Antibody replacements at the surface of a Chlorobium DUF2188 protein

The starting design is an antibody Fv whose heavy chain (HC) and light chain (LC) sit across the strands and loops of a DUF2188 domain-containing protein from Chlorobium. All structures and binding effects here come from computation, not experiment.

Target sequence: MKIKQDRTVYVREDGLWVNQLNMDPWTATHHATQNDALFAAREMLKTDGGGELTLLSADGAVEFQEMVCP

Starting design: VH: QVQLVQSGAEVKKPGASVKVSCKASGYTSLLFVDNWMRQAPGQGLEWMGWIQLIGGYTKYADKFQGRVTFTLDTSISTAYMELSRLRSDDTAVYYCARGNMRDWALAYWGQGTLVTVSS VL: DVVMTQSPLSLPVTLGQPASISCRSSQSLYDEYDGNLLHWYLQKPGQSPQLLIYKASNRASGVPDRFSGSGSGTDFTLKISRVEAEDVGVYYCMQVRQLPFTFGQGTKLEIK

Modelled complex:
């Protein structure tokens, strides 16, 4: 059974972008731009066997979701 | 601007299960995480676990792993906690509280649900 | 598990006088990006807990400025500059640096 690797990208109030592992939120990376956070999330998902990537707007709604394959 | 309203008090026998609801109203965000705590009579607070609004991902404190299940019904903005194989030392007030994934500060609390387990 | 130790456990205070509550953790609660992941709650008699201070030093919305939090790493303090009757209750610190989240034992503040 595969371990879920789903990640969420969102922005903090201070403008820093977070690439967070949903199953372990303390395993996160921080980035200056949205694009850098999305790139990191996609690369980690590719390396870790794939999973769902969700981008949230500043108010916590889904901007998009994508399945990232290894 | 978020309100959490829990279901009413319950009396259960040892071996039974209980399901407590926590209905949210007001502002919502997929960054929110609903936490469950309990407080035995005259005792302090104990964290039981959380469920993320995004994706319904759960974590359970080891003590409750295998006995507790958190679920969400997003259509009615309600979280549930089900605790099985009840015993007398599960008698407590059970709280839901809402925080967010960044700081986990529990800014909004339900009113509590007393669950009494007695023969 | 991170053990949270509060002192004192019972705190009788004269109305109008300052109060101080200590909370120590068995491990550092500091995070490079989020600071000190330690929160304070007040549970007034017969009520649910309410957030007072988050991330060690930030007052929650609606909390009077007579409440302040300080500390870093493993040692944290909640201070009330002048205790009022409405401050009666049990104060809890909570760490959220790692799972499982853990609370201190509580400090019962009473007016003497």
């Amino acid at each position: 059974m595969k371990i879920k690797q789903d990640r969420t990208v969102y922005v903090r109030e201070d403008g820093l972008w977070v690439n967070q592992l949903n199953m372990d939120p303390w395993t996160a990376t921080h980035h200056a731009t949205q694009n850098d956070a999305l790139f990191a999330a996609r690369e980690m998902l590719k390396t870790d066997g794939g999973g769902e990537l969700t981008l949230l707007s500043a108010d916590g709604a889904v901007e998009f979701q994508e399945m990232v394959c290894p | 601007q978020v309100q959490l309203v829990q279901s009413g008090a319950e009396v259960k026998k040892p071996g039974a299960s209980v399901k407590v609801s926590c209905k949210a109203s007001g502002y919502t965000s997929l960054l929110f995480v609903d936490n469950w705590m309990r407080q035995a009579p005259g005792q302090g607070l104990e964290w039981m676990g959380w469920i993320q609004l995004i994706g319904g991902y759960t974590k359970y404190a080891d003590k409750f792993q295998g006995r507790v299940t958190f679920t969400l019904d997003t259509s009615i903005s309600t979280a549930y906690m089900e605790l099985s194989r009840l015993r007398s030392d599960d008698t407590a007030v059970y709280y839901c509280a809402r925080g967010n994934m960044r700081d986990w500060a529990l800014a909004y609390w339900g009113q509590g649900t007393l669950v009494t387990v007695s023969s | 598990d991170v053990v949270m130790t509060q002192s004192p456990l019972s705190l009788p205070v004269t109305l109008g006088q300052p109060a101080s509550i200590s909370c120590r953790s068995s491990q550092s609660l500091y995070d490079e990006y989020d600071g000190n992941l330690l929160h304070w709650y007040l549970q007034k008699p017969g009520q649910s807990p309410q957030l007072l201070i988050y991330k060690a030093s930030n007052r929650a919305s609606g909390v009077p400025d007579r409440f302040s939090g300080s500390g870093s790493g493993t040692d944290f303090t909640l201070k009330i500059s002048r205790v009022e009757a409405e401050d009666v209750g049990v104060y809890y610190c909570m760490q959220v640096r790692q799972l499982p989240f853990t609370f201190g034992q509580g400090t019962k503040l009473e007016i003497k």

Numbering runs sequentially along each chain. HC Leu30 and Leu31 rest on target Leu56, the second HC binding loop meets target Asn22 and Met23, and HC Arg102 lies against target Tyr10 and Arg12. Both chains gather around target Trp26.

1. Suppose someone changes LC Tyr33 to Trp and LC Arg97 to Glu. Would that be an upgrade for binding? No, the prediction is more of a wash, and the starting design stays. Both positions keep their backbone hydrogen bonds, to target Arg12 and Trp26 respectively, and the new ring still meets target Leu16 and His30. Backbone bonds can survive a change of side chain, which may explain the tolerance.

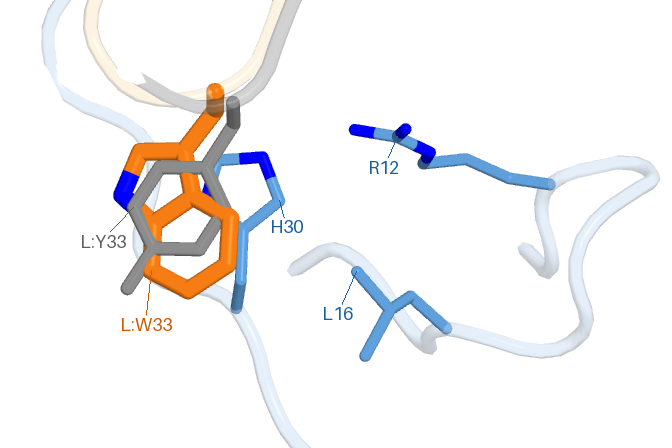
LC Tyr33 to Trp, with the old side chain gray, the new one orange, and target Arg12, Leu16 and His30 blue. The close-ups each come from a single predicted structure, whose polar contacts are dashed; a bond that most other predictions lack is treated as absent in the text.

2. Is the HC Asp103 to Asn variant worth synthesizing for tighter binding? Probably not; predicted binding looks unchanged, so it is set aside. Neither the acid nor the neutral amide keeps steady contact with the target.

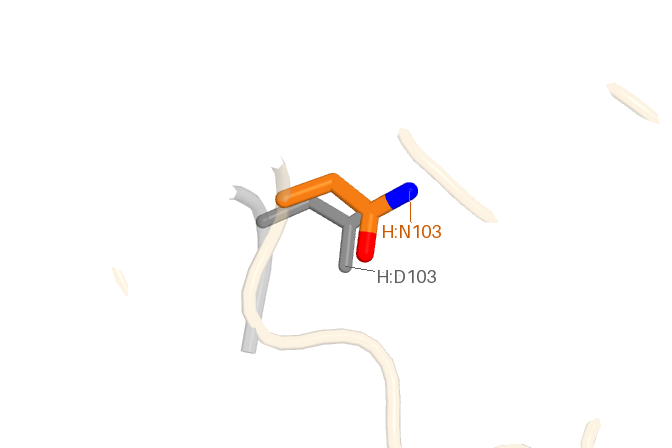
HC Asp103 to Asn, with no target residue near enough to draw.

3. Is binding preserved with HC Arg102 to Trp and LC Asp34 to Asn? It is predicted to be preserved and improved, making this the best design so far. HC Trp102 lies against target Tyr10 and Arg12 as arginine did, plausibly offering a broader surface without charge repulsion. LC Asn34 trades a salt bridge with target Arg12 for a hydrogen bond. The HC Met101 backbone gains a bond to target Gln20, while HC Ile54 leaves target Thr54. Neither replacement can claim sole credit.

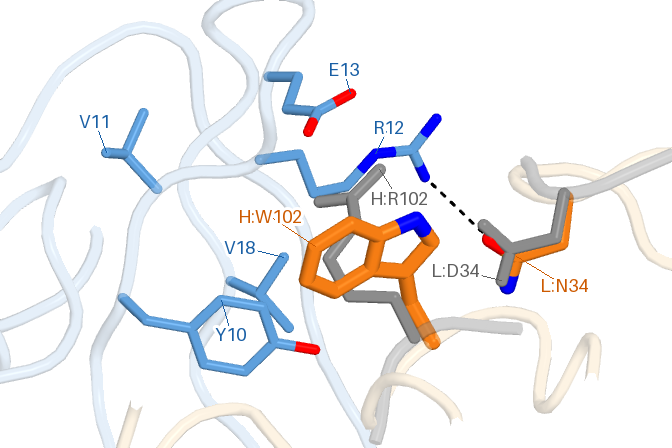
HC Arg102 to Trp and LC Asp34 to Asn, near target Tyr10, Arg12 and Glu13.

4. Is HC Tyr27 to Gly with HC Ser29 to Arg an upgrade? No, it is a predicted downgrade and is dropped. HC Arg29 bonds to the backbone of target Ala58, where serine only grazed the loop. However, HC Gly27 loses tyrosine's hydrogen bond to the target Asp59 backbone, and HC Leu31 leaves target Gly60. These losses apparently outweigh the gain.

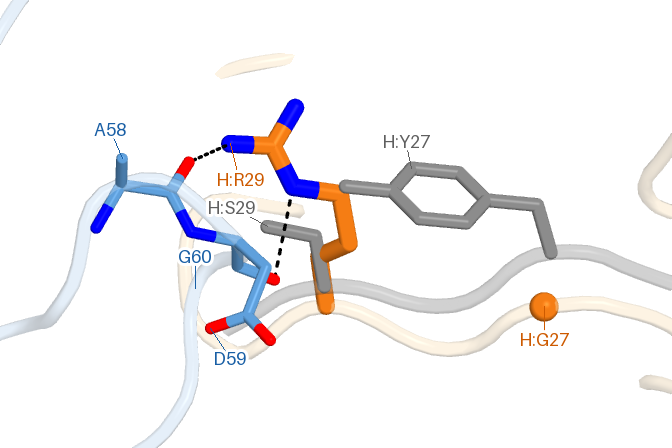
HC Tyr27 to Gly and Ser29 to Arg, beside target Ala58, Asp59 and Gly60.

5. Does LC Phe101 to Tyr confer improved recognition of the target? Yes, modelled recognition improves, and the replacement is kept. Tyrosine itself touches target Trp26 less, and LC Arg97 and Leu99 lose contacts there. Meanwhile, LC Leu37 meets that ring, HC Ile54 regains target Thr54, and HC Trp102 reaches target Glu13. The added hydroxyl may help indirectly, by resettling the interface.

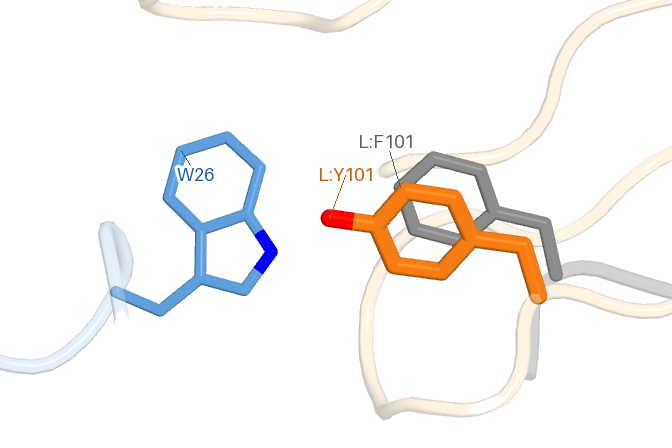
LC Phe101 to Tyr, beside target Trp26.

6. Suppose someone changes HC Asp103 to Asn and LC Val96 to Ile. Would that be an upgrade? Yes, a predicted upgrade, and both carry forward. The larger LC Ile96 keeps the backbone bond to target Trp26 and adds nonpolar contact, while HC Asn103 only brushes it. A hydrogen bond to target Asn22 passes from HC Tyr57 to HC Gln52. Since the HC replacement alone is neutral in variant 2, isoleucine is the likelier contributor.

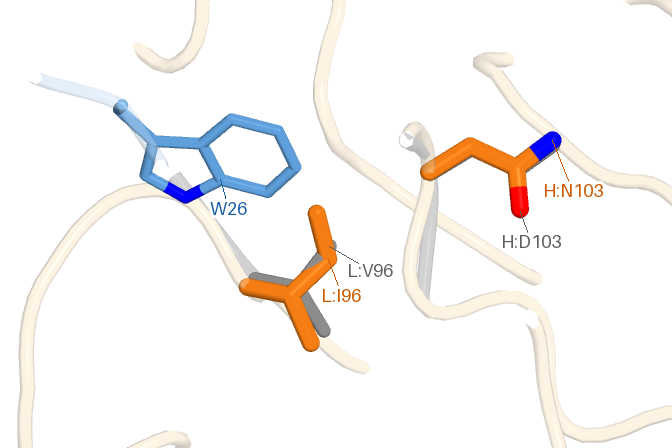
LC Val96 to Ile and HC Asp103 to Asn, with target Trp26.

7. Is HC Trp102 to Arg with LC Asn34 to His worth synthesizing for tighter binding? No, it is expected to bind far worse and is discarded. HC Arg102 still meets target Tyr10 and bonds to the backbones of target Val11 and Ala58, but both replaced positions lose target Arg12. Giving up that residue may cost more than the new bonds return.

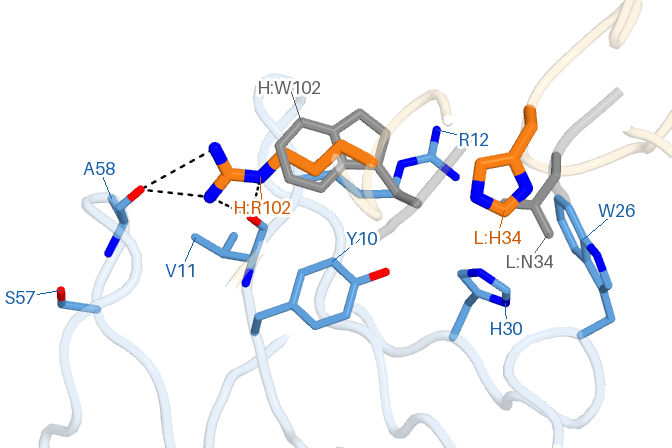
HC Trp102 to Arg and LC Asn34 to His, among target Tyr10, Val11, Arg12, Trp26 and Ala58.

8. Is binding preserved with HC Gln52 to Phe and LC Tyr33 to Leu? No, predicted binding is greatly reduced, and neither is kept. HC Phe52 rests on target Asn22 and Pro25 but cannot supply glutamine's hydrogen bonds to the former. LC Leu33 loses the backbone bond to target Arg12 and only skims target His30. Either loss could matter.

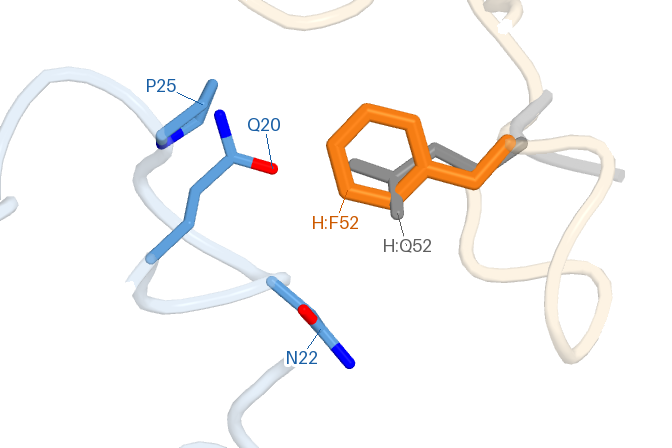
HC Gln52 to Phe, near target Gln20, Asn22 and Pro25.

9. Is combining HC Lys59 to Met, HC Asn103 to Asp, LC Tyr33 to Leu and LC Asn34 to Gln an upgrade? Yes, a computed upgrade, and it becomes the best design so far. The longer LC Gln34 hydrogen-bonds to target His30 instead of Arg12, while staying against target Trp26. HC Met59 and LC Leu33 touch the target less than their predecessors, and HC Asp103 remains peripheral. Credit cannot be assigned, although leucine's presence here casts suspicion on HC Phe52 in variant 8.

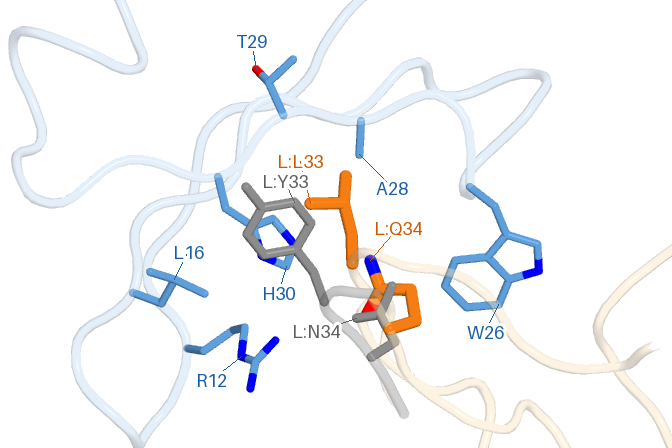
LC Asn34 to Gln and Tyr33 to Leu, near target Arg12, Trp26 and His30.

10. Does HC Ser29 to His with HC Trp102 to Leu confer improved recognition? No, modelled recognition worsens sharply, and the pair is dropped. HC Leu102 still meets target Tyr10 and Arg12, though with a smaller side chain. HC His29 settles against target Gly60, but HC Leu30 loses its backbone bond there and HC Leu31 its packing. HC Met101 also leaves target Thr8.

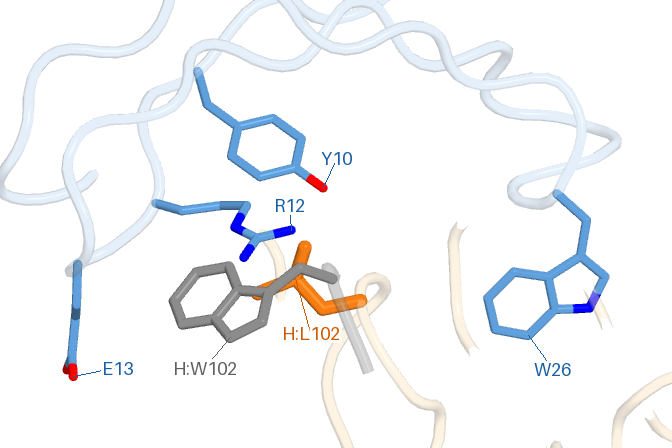
HC Trp102 to Leu, near target Tyr10, Arg12 and Glu13.

11. Suppose someone changes only HC Ser29 to His. Would that be an upgrade? No, a predicted downgrade, so serine stays. Histidine finds no lasting contact, and the same contacts with target Gly60 and Thr8 disappear, suggesting that bulk here disturbs the loop. The steeper fall in variant 10 implies an additional cost from HC Leu102.

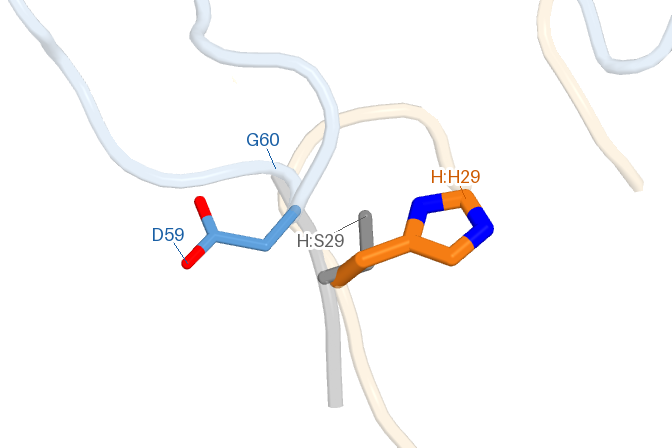
HC Ser29 to His, beside target Asp59 and Gly60.

12. Is HC Trp102 to Lys with LC Gln34 to Asp worth synthesizing for tighter binding? No, it is predicted to bind far worse and is set aside. Charged groups replace the ring against target Tyr10 and Arg12 and the amide bonded to target His30. The complex cannot be modelled reliably, so contacts offer no explanation.

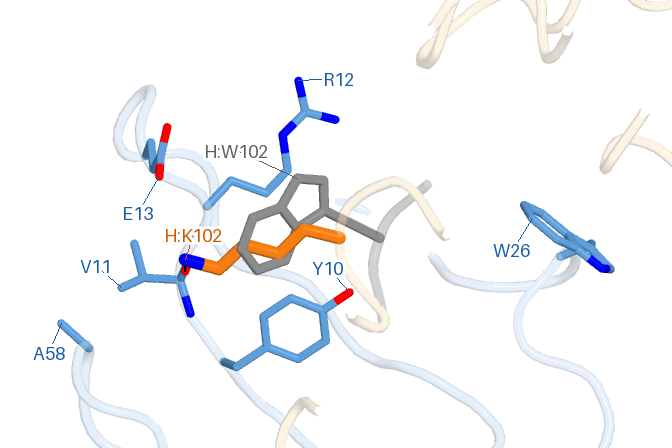
HC Trp102 to Lys, drawn with target Tyr10, Arg12 and Glu13.

13. Is binding preserved with HC Leu30 to Ser, HC Tyr57 to Val, LC Gln34 to Asn and LC Arg97 to Leu? No, computed binding falls steeply, and none carries forward. HC Ser30 keeps target Gly60 but loses Leu56, HC Val57 keeps target Met23 but loses Asp6 and Asn22, and LC Asn34 lacks the bond to target His30. LC position 97 remains marginal. The shorter side chains probably weaken several patches at once.

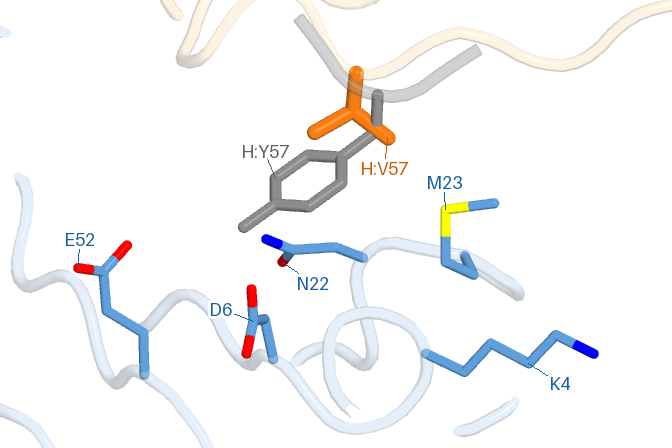
HC Tyr57 to Val, near target Asp6, Asn22 and Met23.

14. Is HC Met59 to Trp with HC Trp102 to Gln an upgrade? No, it is a large predicted downgrade and is rejected. HC position 59 still only grazes target Met23. HC Gln102 retains target Tyr10 and Arg12 and bonds to the target Glu13 backbone, but packing elsewhere on target Asn22 and Thr8 diminishes. An amide may substitute poorly for the broad ring, although its effect is not isolated.

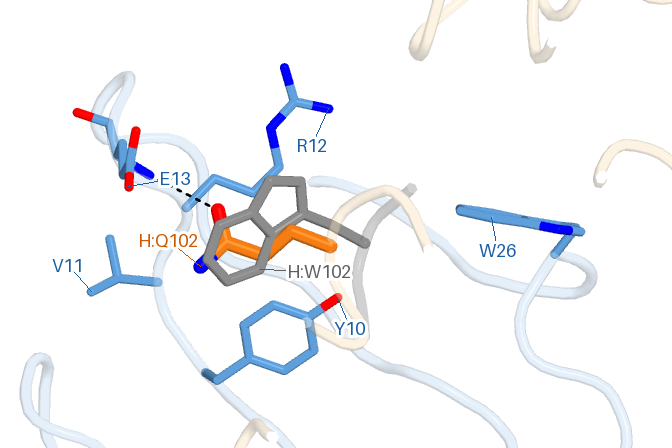
HC Trp102 to Gln, near target Tyr10, Arg12 and Glu13.

15. Does HC Ser29 to Leu with LC Leu37 to Gly confer improved recognition? No, predicted recognition is far worse, and both are dropped. LC Gly37 nearly loses target Trp26, although LC Asp31 and Arg97 gain contact there. HC Leu29 only brushes target Asp59, and the losses at target Gly60 and Thr8 recur, again suggesting that this position suits a small residue.

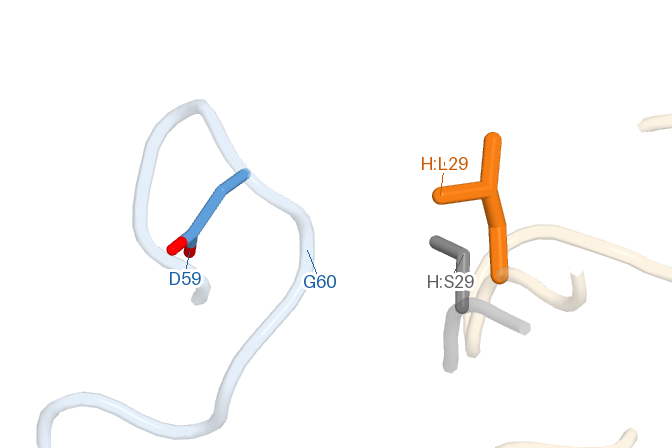
HC Ser29 to Leu, beside target Asp59 and Gly60.

16. Suppose someone changes HC Tyr27 to Lys, Gln52 to Met, Met101 to Thr and Trp102 to Met. Would that be an upgrade? No, a severe predicted downgrade, and none is kept. The outgoing residues engage target Asp59, Asn22, Thr8, Tyr10 and Arg12, but the new arrangement is too uncertain to trace the cause.

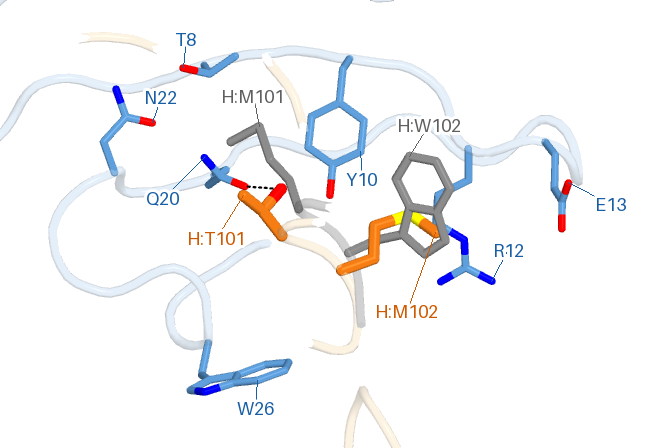
HC Met101 to Thr and Trp102 to Met, drawn with target Thr8, Tyr10, Arg12 and Gln20.

The best design overall is variant 9, predicted to bind far better than the start, with a confidently modelled interface. It carries HC Lys59 to Met and Arg102 to Trp, plus LC Tyr33 to Leu, Asp34 to Gln, Val96 to Ile and Phe101 to Tyr.

Final design: VH: QVQLVQSGAEVKKPGASVKVSCKASGYTSLLFVDNWMRQAPGQGLEWMGWIQLIGGYTMYADKFQGRVTFTLDTSISTAYMELSRLRSDDTAVYYCARGNMWDWALAYWGQGTLVTVSS VL: DVVMTQSPLSLPVTLGQPASISCRSSQSLYDELQGNLLHWYLQKPGQSPQLLIYKASNRASGVPDRFSGSGSGTDFTLKISRVEAEDVGVYYCMQIRQLPYTFGQGTKLEIK

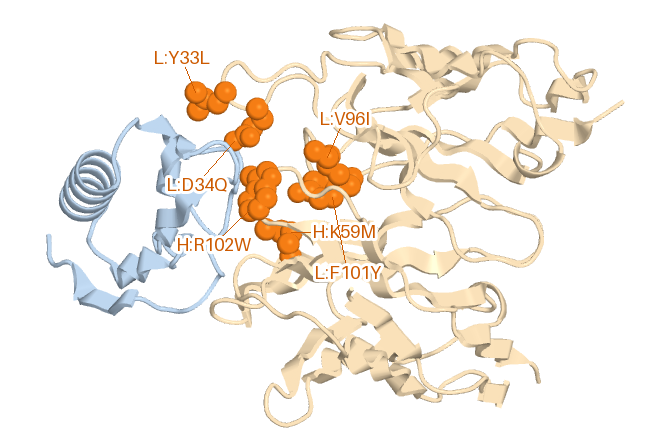
The final complex, with the target pale blue, the binder pale orange, and side chains that differ from the start as orange spheres.

The predictions favor a broad, uncharged aromatic residue, HC Trp102, against target Tyr10 and Arg12. Around target Trp26 they favor nonpolar contact from HC Trp104, LC Leu37 and LC Ile96, with LC Tyr101 nearby. The preferred polar partners are HC Gln52 for target Asn22, HC Tyr57 for target Asp6, HC Tyr27 for the target Asp59 backbone, and LC Gln34 for target His30. A small HC Ser29 appears to let HC Leu30 and Leu31 hold target Gly60 while they cover target Leu56.

The predictions disfavor bulk at HC position 29, smaller or positively charged residues at HC position 102, and trimming side chains that cover the target, even when a new hydrogen bond appears. Most of these preferences are inferred from combined replacements, so they are less certain for any single position.